# Fitting a minibinder to ribosomal protein uS2

The binder covers a patch of helices, short strands and loops where nonpolar side chains lie among charged ones. This surface belongs to small ribosomal subunit protein uS2 from Xanthomonas axonopodis pv. citri.

Target sequence: MPQVTMRQMLEAGVHFGHQTRYWNPKMAPYIFGARGKIHIINLEKTVPLFNDAMNFLSSVAQKRGTVLFLGTKRSARESIKEEAERCNMPFMTQRWLGGTLTNFRTVKQSVARLKELEAAETDGTFDKLVKHEVLGLRREREKLDASLGGIKEMNRLPDAIFVIDIGHEDIAIKEAKKLGIPVIAVVDTNYDPALVDYAIPGNDDAIRAVQLYARAAADAVLEGKAAAPNSASVREEEFSADAADEGKGRRAPAKKGDKKADAAE

Starting minibinder, 74 residues: DDHERRVIRQFLGLFQDLVREVKEAGGDKKEEKRLVKRFKKKVKKLFDDNDPSKEAREFIIRLMYHYIRLLLSQ

The predicted pose of the binder on its target:
Amino acid sequence: MPQVTMRQMLEAGVHFGHQTRYWNPKMAPYIFGARGKIHIINLEKTVPLFNDAMNFLSSVAQKRGTVLFLGTKRSARESIKEEAERCNMPFMTQRWLGGTLTNFRTVKQSVARLKELEAAETDGTFDKLVKHEVLGLRREREKLDASLGGIKEMNRLPDAIFVIDIGHEDIAIKEAKKLGIPVIAVVDTNYDPALVDYAIPGNDDAIRAVQLYARAAADAVLEGKAAAPNSASVREEEFSADAADEGKGRRAPAKKGDKKADAAE
Amino acid sequence: DDHERRVIRQFLGLFQDLVREVKEAGGDKKEEKRLVKRFKKKVKKLFDDNDPSKEAREFIIRLMYHYIRLLLSQ
Repeated sequence: MPQVTMRQMLEAGVHFGHQTRYWNPKMAPYIFGARGKIHIINLEKTVPLFNDAMNFLSSVAQKRGTVLFLGTKRSARESIKEEAERCNMPFMTQRWLGGTLTNFRTVKQSVARLKELEAAETDGTFDKLVKHEVLGLRREREKLDASLGGIKEMNRLPDAIFVIDIGHEDIAIKEAKKLGIPVIAVVDTNYDPALVDYAIPGNDDAIRAVQLYARAAADAVLEGKAAAPNSASVREEEFSADAADEGKGRRAPAKKGDKKADAAE
Repeated sequence: DDHERRVIRQFLGLFQDLVREVKEAGGDKKEEKRLVKRFKKKVKKLFDDNDPSKEAREFIIRLMYHYIRLLLSQ
């Protein structure tokens, strides 16, 4: 079970709310207090909500589901990419293309184009073209890779989306909600927690906080994958043994019968 | 208003220093207690140096004990 501790959150600065005159009143249950236009997030609320969100992500991965990692804010890009790659999940970090979820068929065509251009770089196709044409194709590949490179292997809609800054990702969140895709998101004091399915009250700007969120989400995914019924190397042998063992039920409760026979007297 | 905000931010900075020092102490309860005492003295000095309002002092003190409780409850 992935568990983020109170000390880890304090170290990362999760409790530093945005310094802003404008805050969302629906965040009031998650705020310890405010003074001098500084809102302090109550980590006693955040820790259990964060661990609930991580347990949900783990459950998605355990069912062999896909979690899309989303963070296009500059402070989140590197952490989201690194952790999504570490847990082998898709990600988007440069920008969200409108329609990525709601018009997924068209986006898959653009991914296919990206793969085509990548193959052309190594198969000699460019050797037959004028240099101007090659430059144009390489620019197209770079543009497609920046936006779609993280979803090249996402052949189906994701089963959940993990979001660092809901204000930056409002289009993606609207698309996910339209399609009924669960949204797990960090929600700072200036946003409505009801916009997402698993709201994590926390700082969305501090680099260490963003690193903590992304790492924990990836760890939850990895834990879920390890618990899935069919992990490749260990599970094949162990699964066969467990299936037979379940058949025996270990109610090997022949001892129960002994005990009951004694009592039945 | 800006003065009060700056004092609160300085307090938060002092607390982040404490968090780092407690992590470096590696679970040594005697060192944790010493570090908390030193932190409280730094907060008192912060008040003495900046003379924040009564309300700001009360907020910071309430937040200080809240954070110490959270930090040491692990």

All structures and binding outcomes here are predicted by a model, and none is measured in an experiment.

The binder meets the target mainly through helices 1 and 3. Each trial makes substitutions in the incumbent, the best binder so far, and is judged against it.

## Trial 1

What does p.Lys23Met/p.Leu70Ile, in helices 1 and 3, do to the starting design?

Result: It is a predicted loss, and the start remains the incumbent. Binder Met23 lies against target Arg7 and Glu11 but cannot keep lysine's salt bridge to Glu11. Binder Ile70 still touches target Met6 and exchanges Glu44 for Leu10. Binder Tyr67 gains contacts with target Ile41 and Leu43, which apparently do not compensate.

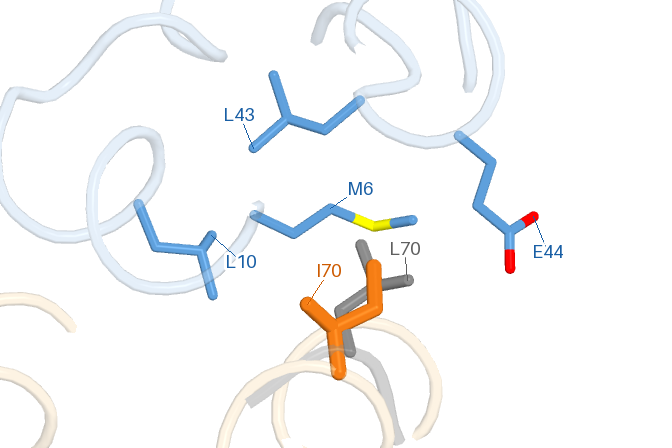
Binder p.Leu70Ile, with the old side chain in gray, the new in orange, and target Met6, Leu10, Leu43 and Glu44 in blue. The close-ups each come from a single predicted structure, whose polar contacts are dashed; only those that persist from model to model count as bonds in the text.

## Trial 2

How does p.Val19Ser/p.Phe59Trp fare, with a polar group in helix 1 and a larger ring in helix 3?

Result: The predicted loss is large, and the pair is dropped. In the incumbent, binder Val19 rests on target Leu10 and Glu11, and binder Phe59 covers the target strand from Gly33 to Arg35. The variant cannot be placed reliably, so its contacts cannot show which substitution is responsible.

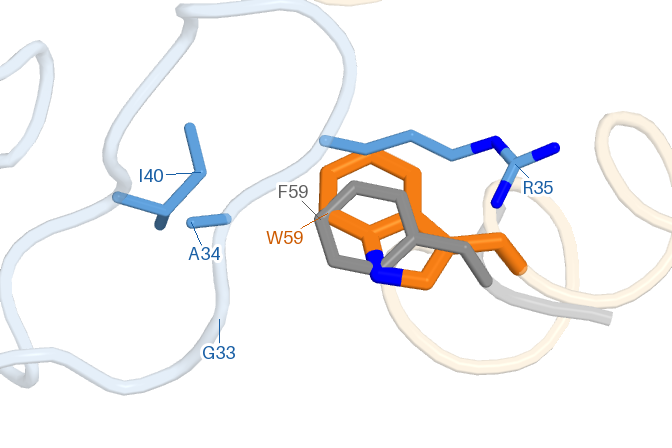
Binder p.Phe59Trp beside target Gly33, Ala34, Arg35 and Ile40.

## Trial 3

What follows from p.Arg9Asn/p.Leu71Ile, in helices 1 and 3?

Result: The variant is inferior by the score and is discarded. Binder Arg9 hydrogen-bonds to target Gln19, whereas the shorter Asn9 only grazes target Ile38. Binder Ile71 keeps the backbone hydrogen bond to target Arg7 but loses leucine's packing against Arg7 and Leu10. Branching nearer the backbone may limit its reach.

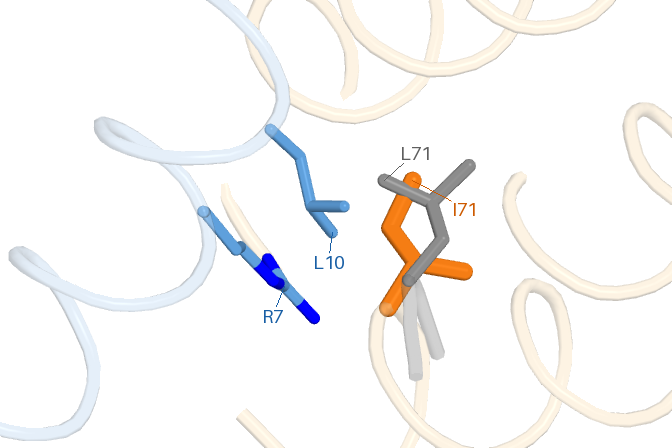
Binder p.Leu71Ile with target Arg7 and Leu10.

## Trial 4

What happens when p.Ile8Gln/p.Leu70Asn puts an amide on each of the main contact helices?

Result: The pair is predicted to be severely damaging, and the incumbent stands. Binder Ile8 sits against target Arg35 and Ile38, and binder Leu70 against target Met6 and Glu44. No dependable arrangement emerges for the variant. Amides are costly to bury without hydrogen-bond partners, which may explain the loss.

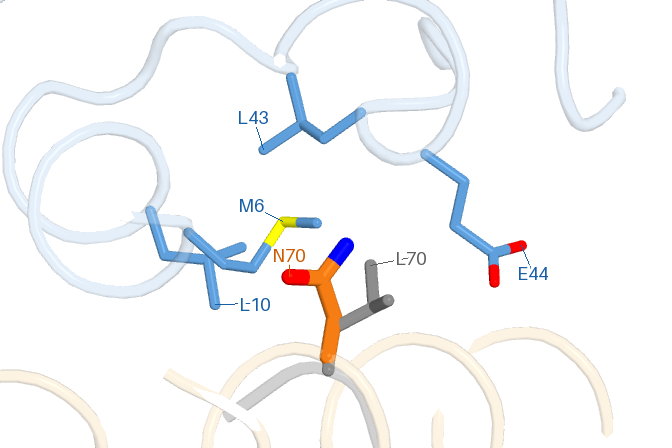
Binder p.Leu70Asn, laid onto the earlier design's pose, near target Met6, Leu10, Leu43 and Glu44.

## Trial 5

How does the design respond to p.Leu12Asn/p.Leu72Phe, in helix 1 and near the end of helix 3?

Result: The modelled interface improves, making this the incumbent. Binder Leu12 lies against target Phe16 and Ile40; Asn12 keeps the Phe16 contact and hydrogen-bonds to target His15. Binder Ile8 and Arg9 now reach target Phe16, while binder Gln16 lets go of target His15 and Phe16. Binder residue 72 only brushes target Arg7 in either form, so the partnered amide is the likelier cause, although it is not tested alone.

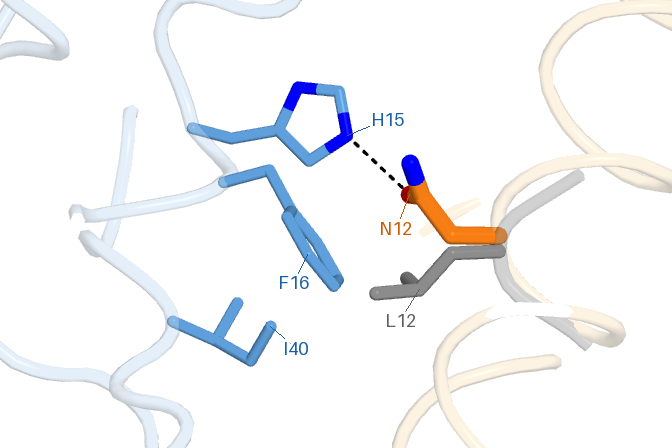
Binder p.Leu12Asn with target His15, Phe16 and Ile40.

## Trial 6

What comes of shrinking two helix 3 aromatics with p.Phe59Ser/p.Tyr67His?

Result: A predicted loss leaves the incumbent in place. Binder Ser59 retains target Arg35 but no longer covers Gly33 and Ala34. Binder His67 keeps target His15 and loses Ile40. Both substitutions uncover strand residues, a plausible cost on a surface suited to broad nonpolar side chains.

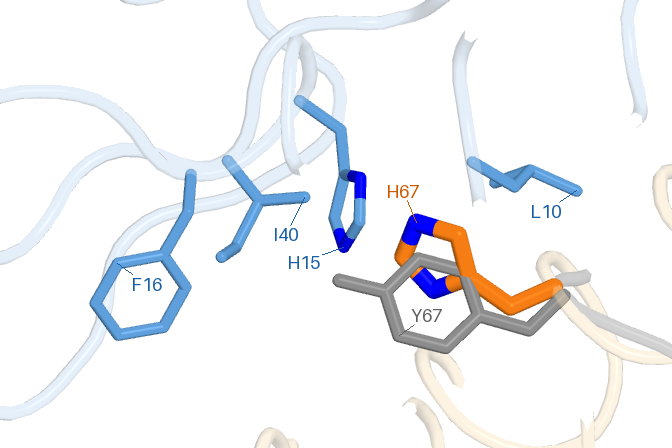
Binder p.Tyr67His among target Leu10, His15, Phe16 and Ile40.

## Trial 7

Where does p.Arg9Met/p.His66Gln, in helices 1 and 3, take the design?

Result: It is far inferior by the score and is set aside. Binder Met9 trades the hydrogen bond to target Gln19 for contact with Ile38. Binder Gln66 stays on target Phe32 and adds hydrogen bonds to Asn42 and Glu44. However, binder Ile8, Tyr67 and Leu70 lose target Ile38, Ile40 and Leu10, respectively. The new bonds may not repay that lost packing.

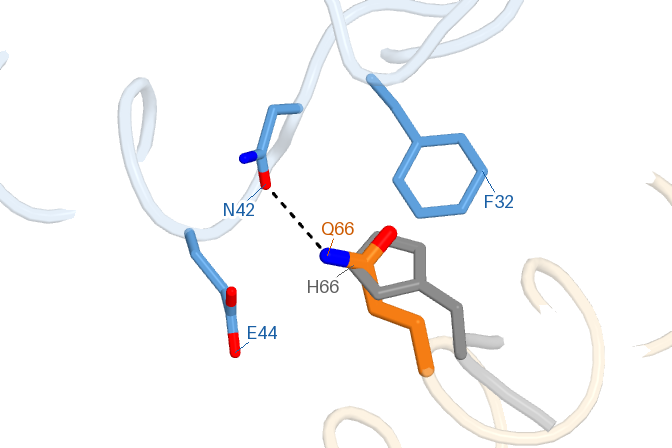
Binder p.His66Gln with target Phe32, Asn42 and Glu44.

## Trial 8

What if p.Ile8Val/p.Gln16Asn trims a carbon from each of two helix 1 side chains?

Result: The modelled interface deteriorates, so neither is kept. Binder Val8 holds target Arg35 and Ile38 but misses Phe16. Binder Gln16 hydrogen-bonds to the backbone of target Leu10 and Glu11, whereas Asn16 finds no lasting partner. The bond from binder Asn12 to target His15 also goes. Reach seems to matter at these sites.

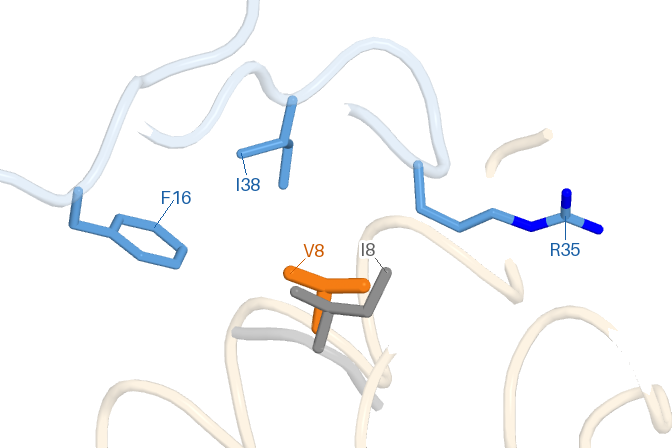
Binder p.Ile8Val beside target Phe16, Arg35 and Ile38.

## Trial 9

How do the neighbouring helix 1 substitutions p.Phe15Tyr/p.Gln16His fare?

Result: They bring a large predicted loss and are dropped. Binder Tyr15 meets target Leu10 just as phenylalanine does, but binder His16 only skims target Glu11, without glutamine's bonds to the backbone. Binder Asn12 again loses its bond to target His15. A rigid ring may be unable to follow glutamine's hydrogen-bond geometry.

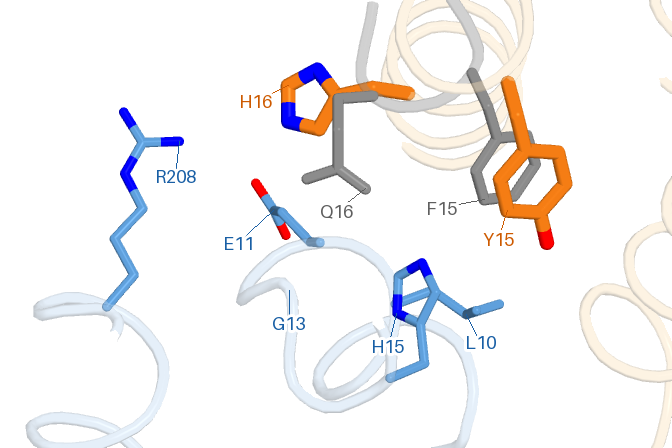
Binder p.Phe15Tyr/p.Gln16His with target Leu10, Glu11, Gly13, His15 and Arg208.

## Trial 10

What is the effect of p.Gln16Lys/p.Phe59Leu, in helices 1 and 3?

Result: It is predicted to be highly damaging, and the incumbent holds. The model gives no trustworthy placement. Binder position 16 loses the amide that bonds to the target backbone, and position 59 loses the flat ring over target Gly33 to Arg35. Either could account for the outcome.

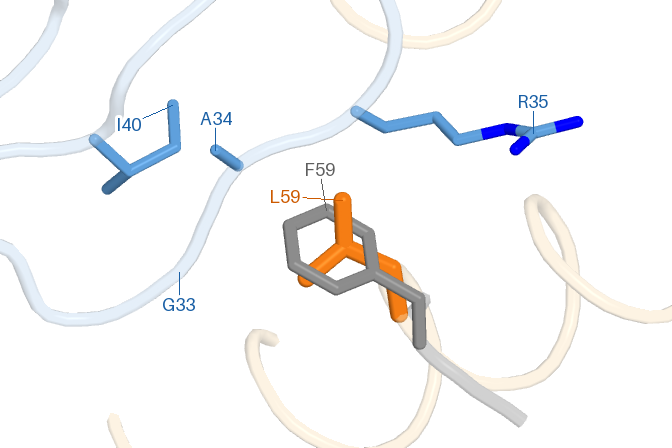
Binder p.Phe59Leu near target Gly33, Ala34, Arg35 and Ile40.

## Trial 11

What happens when p.Asn12Val/p.Phe15Leu makes two helix 1 positions aliphatic?

Result: The variant is much inferior by the score and is not retained. Its position on the target is uncertain. Valine cannot reproduce the side-chain hydrogen bond from binder Asn12 to target His15, and leucine offers target Leu10 less surface than binder Phe15, so both may contribute.

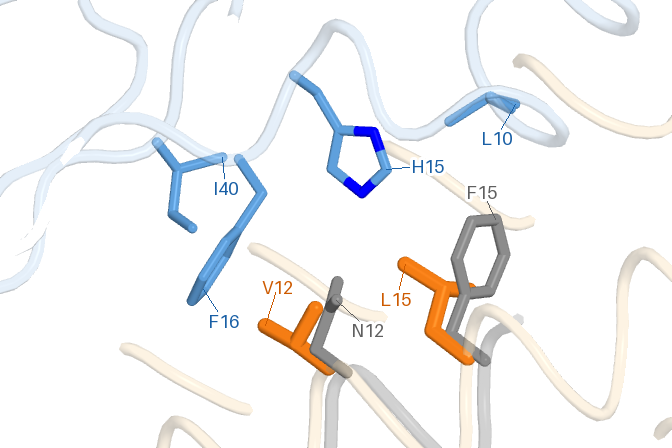
Binder p.Asn12Val/p.Phe15Leu with target Leu10, His15, Phe16 and Ile40.

## Trial 12

How does the end of helix 3 take p.Leu71Lys/p.Phe72Ile?

Result: The modelled interface deteriorates sharply, and the incumbent stays. The binder shifts on the target. Its Lys71 hardly meets target Arg7, losing leucine's backbone hydrogen bond and its packing against target Arg7 and Leu10. Binder Ile72 remains peripheral. A positive charge probably sits poorly beside that arginine.

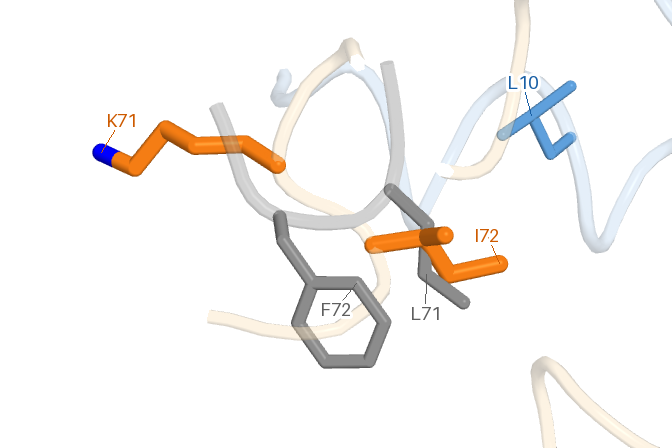
Binder p.Leu71Lys/p.Phe72Ile near target Leu10, with the old binder laid onto the new pose.

## Trial 13

What does p.Arg9Asp/p.Phe72Leu do, reversing a helix 1 charge and restoring a helix 3 leucine?

Result: The outcome is a predicted loss, so the pair is discarded. Binder Asp9 gives up arginine's contact with target Phe16 and its bond to Gln19, and binder Arg5 and Ile8 lose packing too. Binder residue 72 still only grazes target Arg7, which suggests that the cost arises in helix 1.

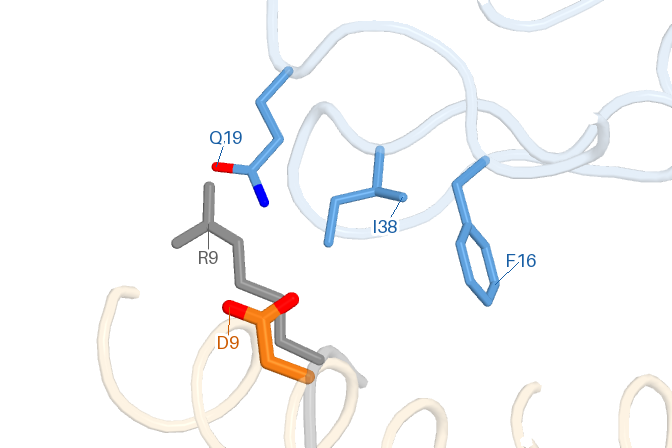
Binder p.Arg9Asp beside target Phe16, Gln19 and Ile38.

## Trial 14

What follows when p.Val19Lys/p.Leu70Trp enlarges side chains in helices 1 and 3?

Result: A large predicted loss rules the pair out. In the incumbent, binder Val19 touches target Glu11, and binder Leu70 fits among target Met6, Leu10 and Glu44. Lysine might pair with the glutamate, but no reliable complex appears. Crowding by tryptophan is one possible cause.

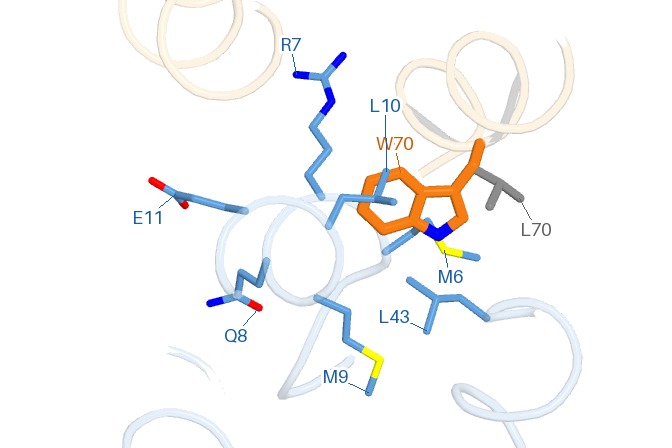
Binder p.Leu70Trp, laid onto the earlier design's pose, with target Met6 through Glu11 and Leu43.

## Trial 15

How does p.Arg5Asn/p.Phe59Trp, in helices 1 and 3, compare with the incumbent?

Result: It is predicted to be advantageous and is carried forward. Binder Arg5 rests on target Gln19, Gly36 and Ile38; Asn5 instead hydrogen-bonds to the backbone of target Lys37, removing a positive charge near that lysine. Binder Trp59 keeps target Ala34 and Arg35 and exchanges Gly33 for Ile40, which binder Tyr67 releases. The same tryptophan appears in trial 2, so that loss may reflect binder Ser19 or the different background.

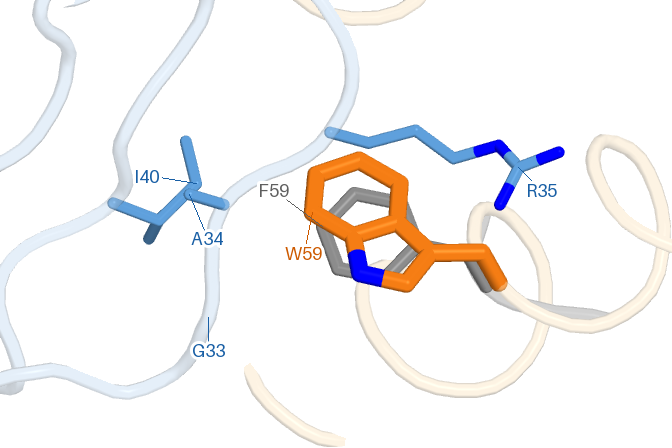
Binder p.Phe59Trp with target Gly33, Ala34, Arg35 and Ile40.

## Trial 16

What comes of p.Phe15Met/p.Glu55Leu, in helices 1 and 3?

Result: By the score it is far inferior, and the incumbent is unchanged. Binder Met15 keeps target Leu10 and adds His15, while binder residue 55 scarcely reaches target Arg35 before or after. Binder Leu70 and Leu71 both lose target Leu10, although binder Tyr67 gains it. The Phe15 ring may help organize the binder's packing around that leucine.

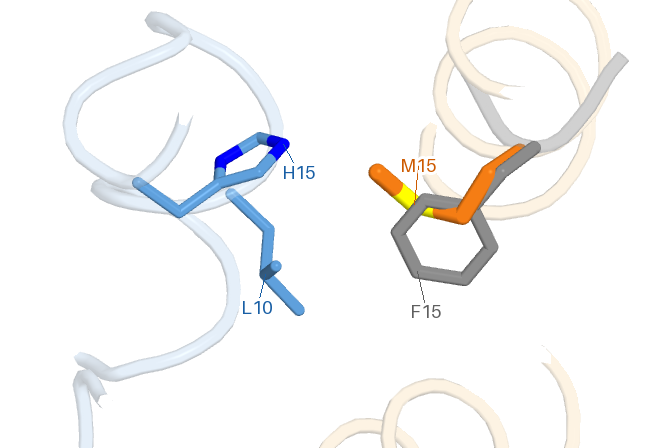
Binder p.Phe15Met beside target Leu10 and His15.

## Trial 17

What happens when p.His66Trp/p.Tyr67Leu redistributes bulk between helix 3 neighbours?

Result: A predicted gain makes this the incumbent. Binder His66 touches only target Phe32, whereas Trp66 spreads across target Phe32, Ile40 and Asn42. Binder Leu67 gives up tyrosine's hydrogen bond to target His15 and makes only glancing contact. The broader ring plausibly outweighs both this loss and a new approach of binder Arg20 to the similarly charged target Arg208, though neither substitution is isolated.

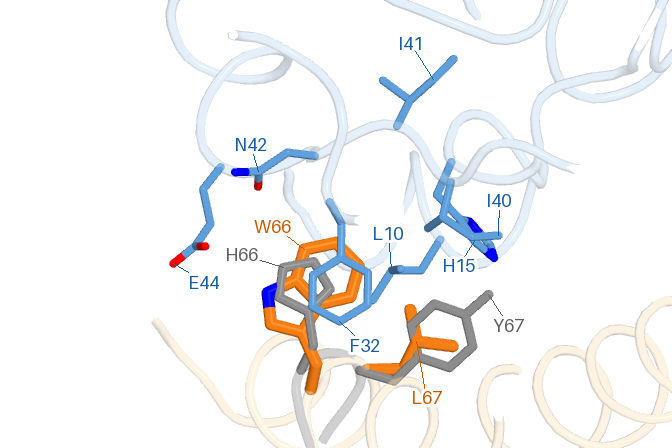
Binder p.His66Trp/p.Tyr67Leu with target Leu10, His15, Phe32, Ile40 and Asn42.

## Trial 18

How does helix 1 respond when p.Arg9Tyr/p.Lys23Val removes two positive charges?

Result: The pair is predicted to be tolerated, with essentially no change, so the incumbent stays. Binder Tyr9 keeps target Phe16 and adds Ile38. Binder Val23 loses the salt bridge to target Glu11 but meets Arg7. New packing may roughly balance the lost charge pair.

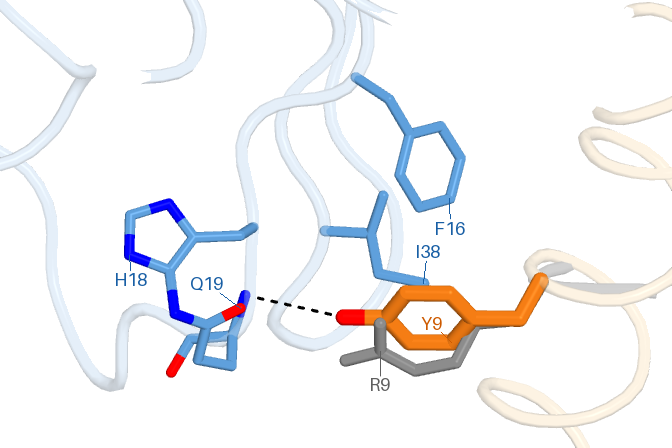
Binder p.Arg9Tyr among target Phe16, His18, Gln19 and Ile38.

## The resulting design

The overall best is the incumbent from trial 17, carrying p.Arg5Asn/p.Leu12Asn/p.Phe59Trp/p.His66Trp/p.Tyr67Leu/p.Leu72Phe. It is far superior to the start by the score, and its interface is predicted with confidence.

Final sequence: DDHENRVIRQFNGLFQDLVREVKEAGGDKKEEKRLVKRFKKKVKKLFDDNDPSKEAREWIIRLMYWLIRLLFSQ

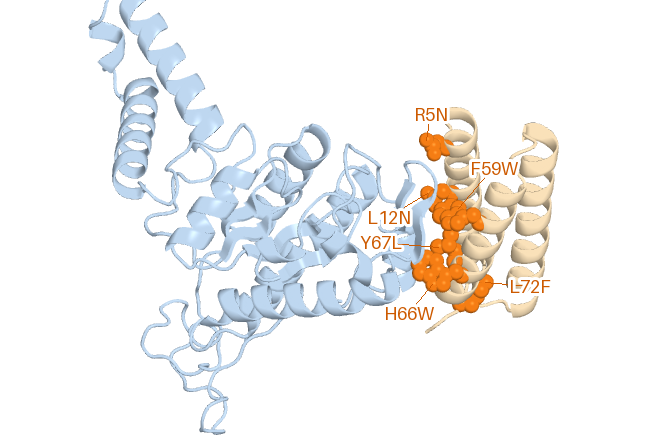
The whole final complex, with the target in pale blue, the binder in pale orange and side chains that differ from the start as orange spheres.

## What this target wants from a binder

Because the substitutions come in pairs, preferences at single positions are inferences.

Over the target's strands, the predictions favor broad aromatics: binder Trp59 on target Ala34, Arg35 and Ile40, and binder Trp66 on target Phe32, Ile40 and Asn42, with binder Leu63 between them. Along helix 1, they favor amides that reach a partner: binder Asn12 to target His15, and binder Asn5 and Gln16 to the backbone of target Lys37 and Glu11, respectively.

They also favor closely fitted nonpolar side chains. Binder Ile8 sits among target Phe16, Arg35 and Ile38, while binder Phe15, Val19, Leu70 and Leu71 cover the target helix from Met6 to Glu11. Binder Glu4, Lys23 and Arg69 add salt bridges to target Arg35, Glu11 and Glu44, though the Lys23 bridge appears replaceable.

The predictions argue against shrinking binder positions 8 or 59, replacing Phe15 or Gln16, making position 19 polar, or changing the shape or polarity of Leu70 and Leu71. They favor new hydrogen bonds where the surrounding nonpolar packing largely survives.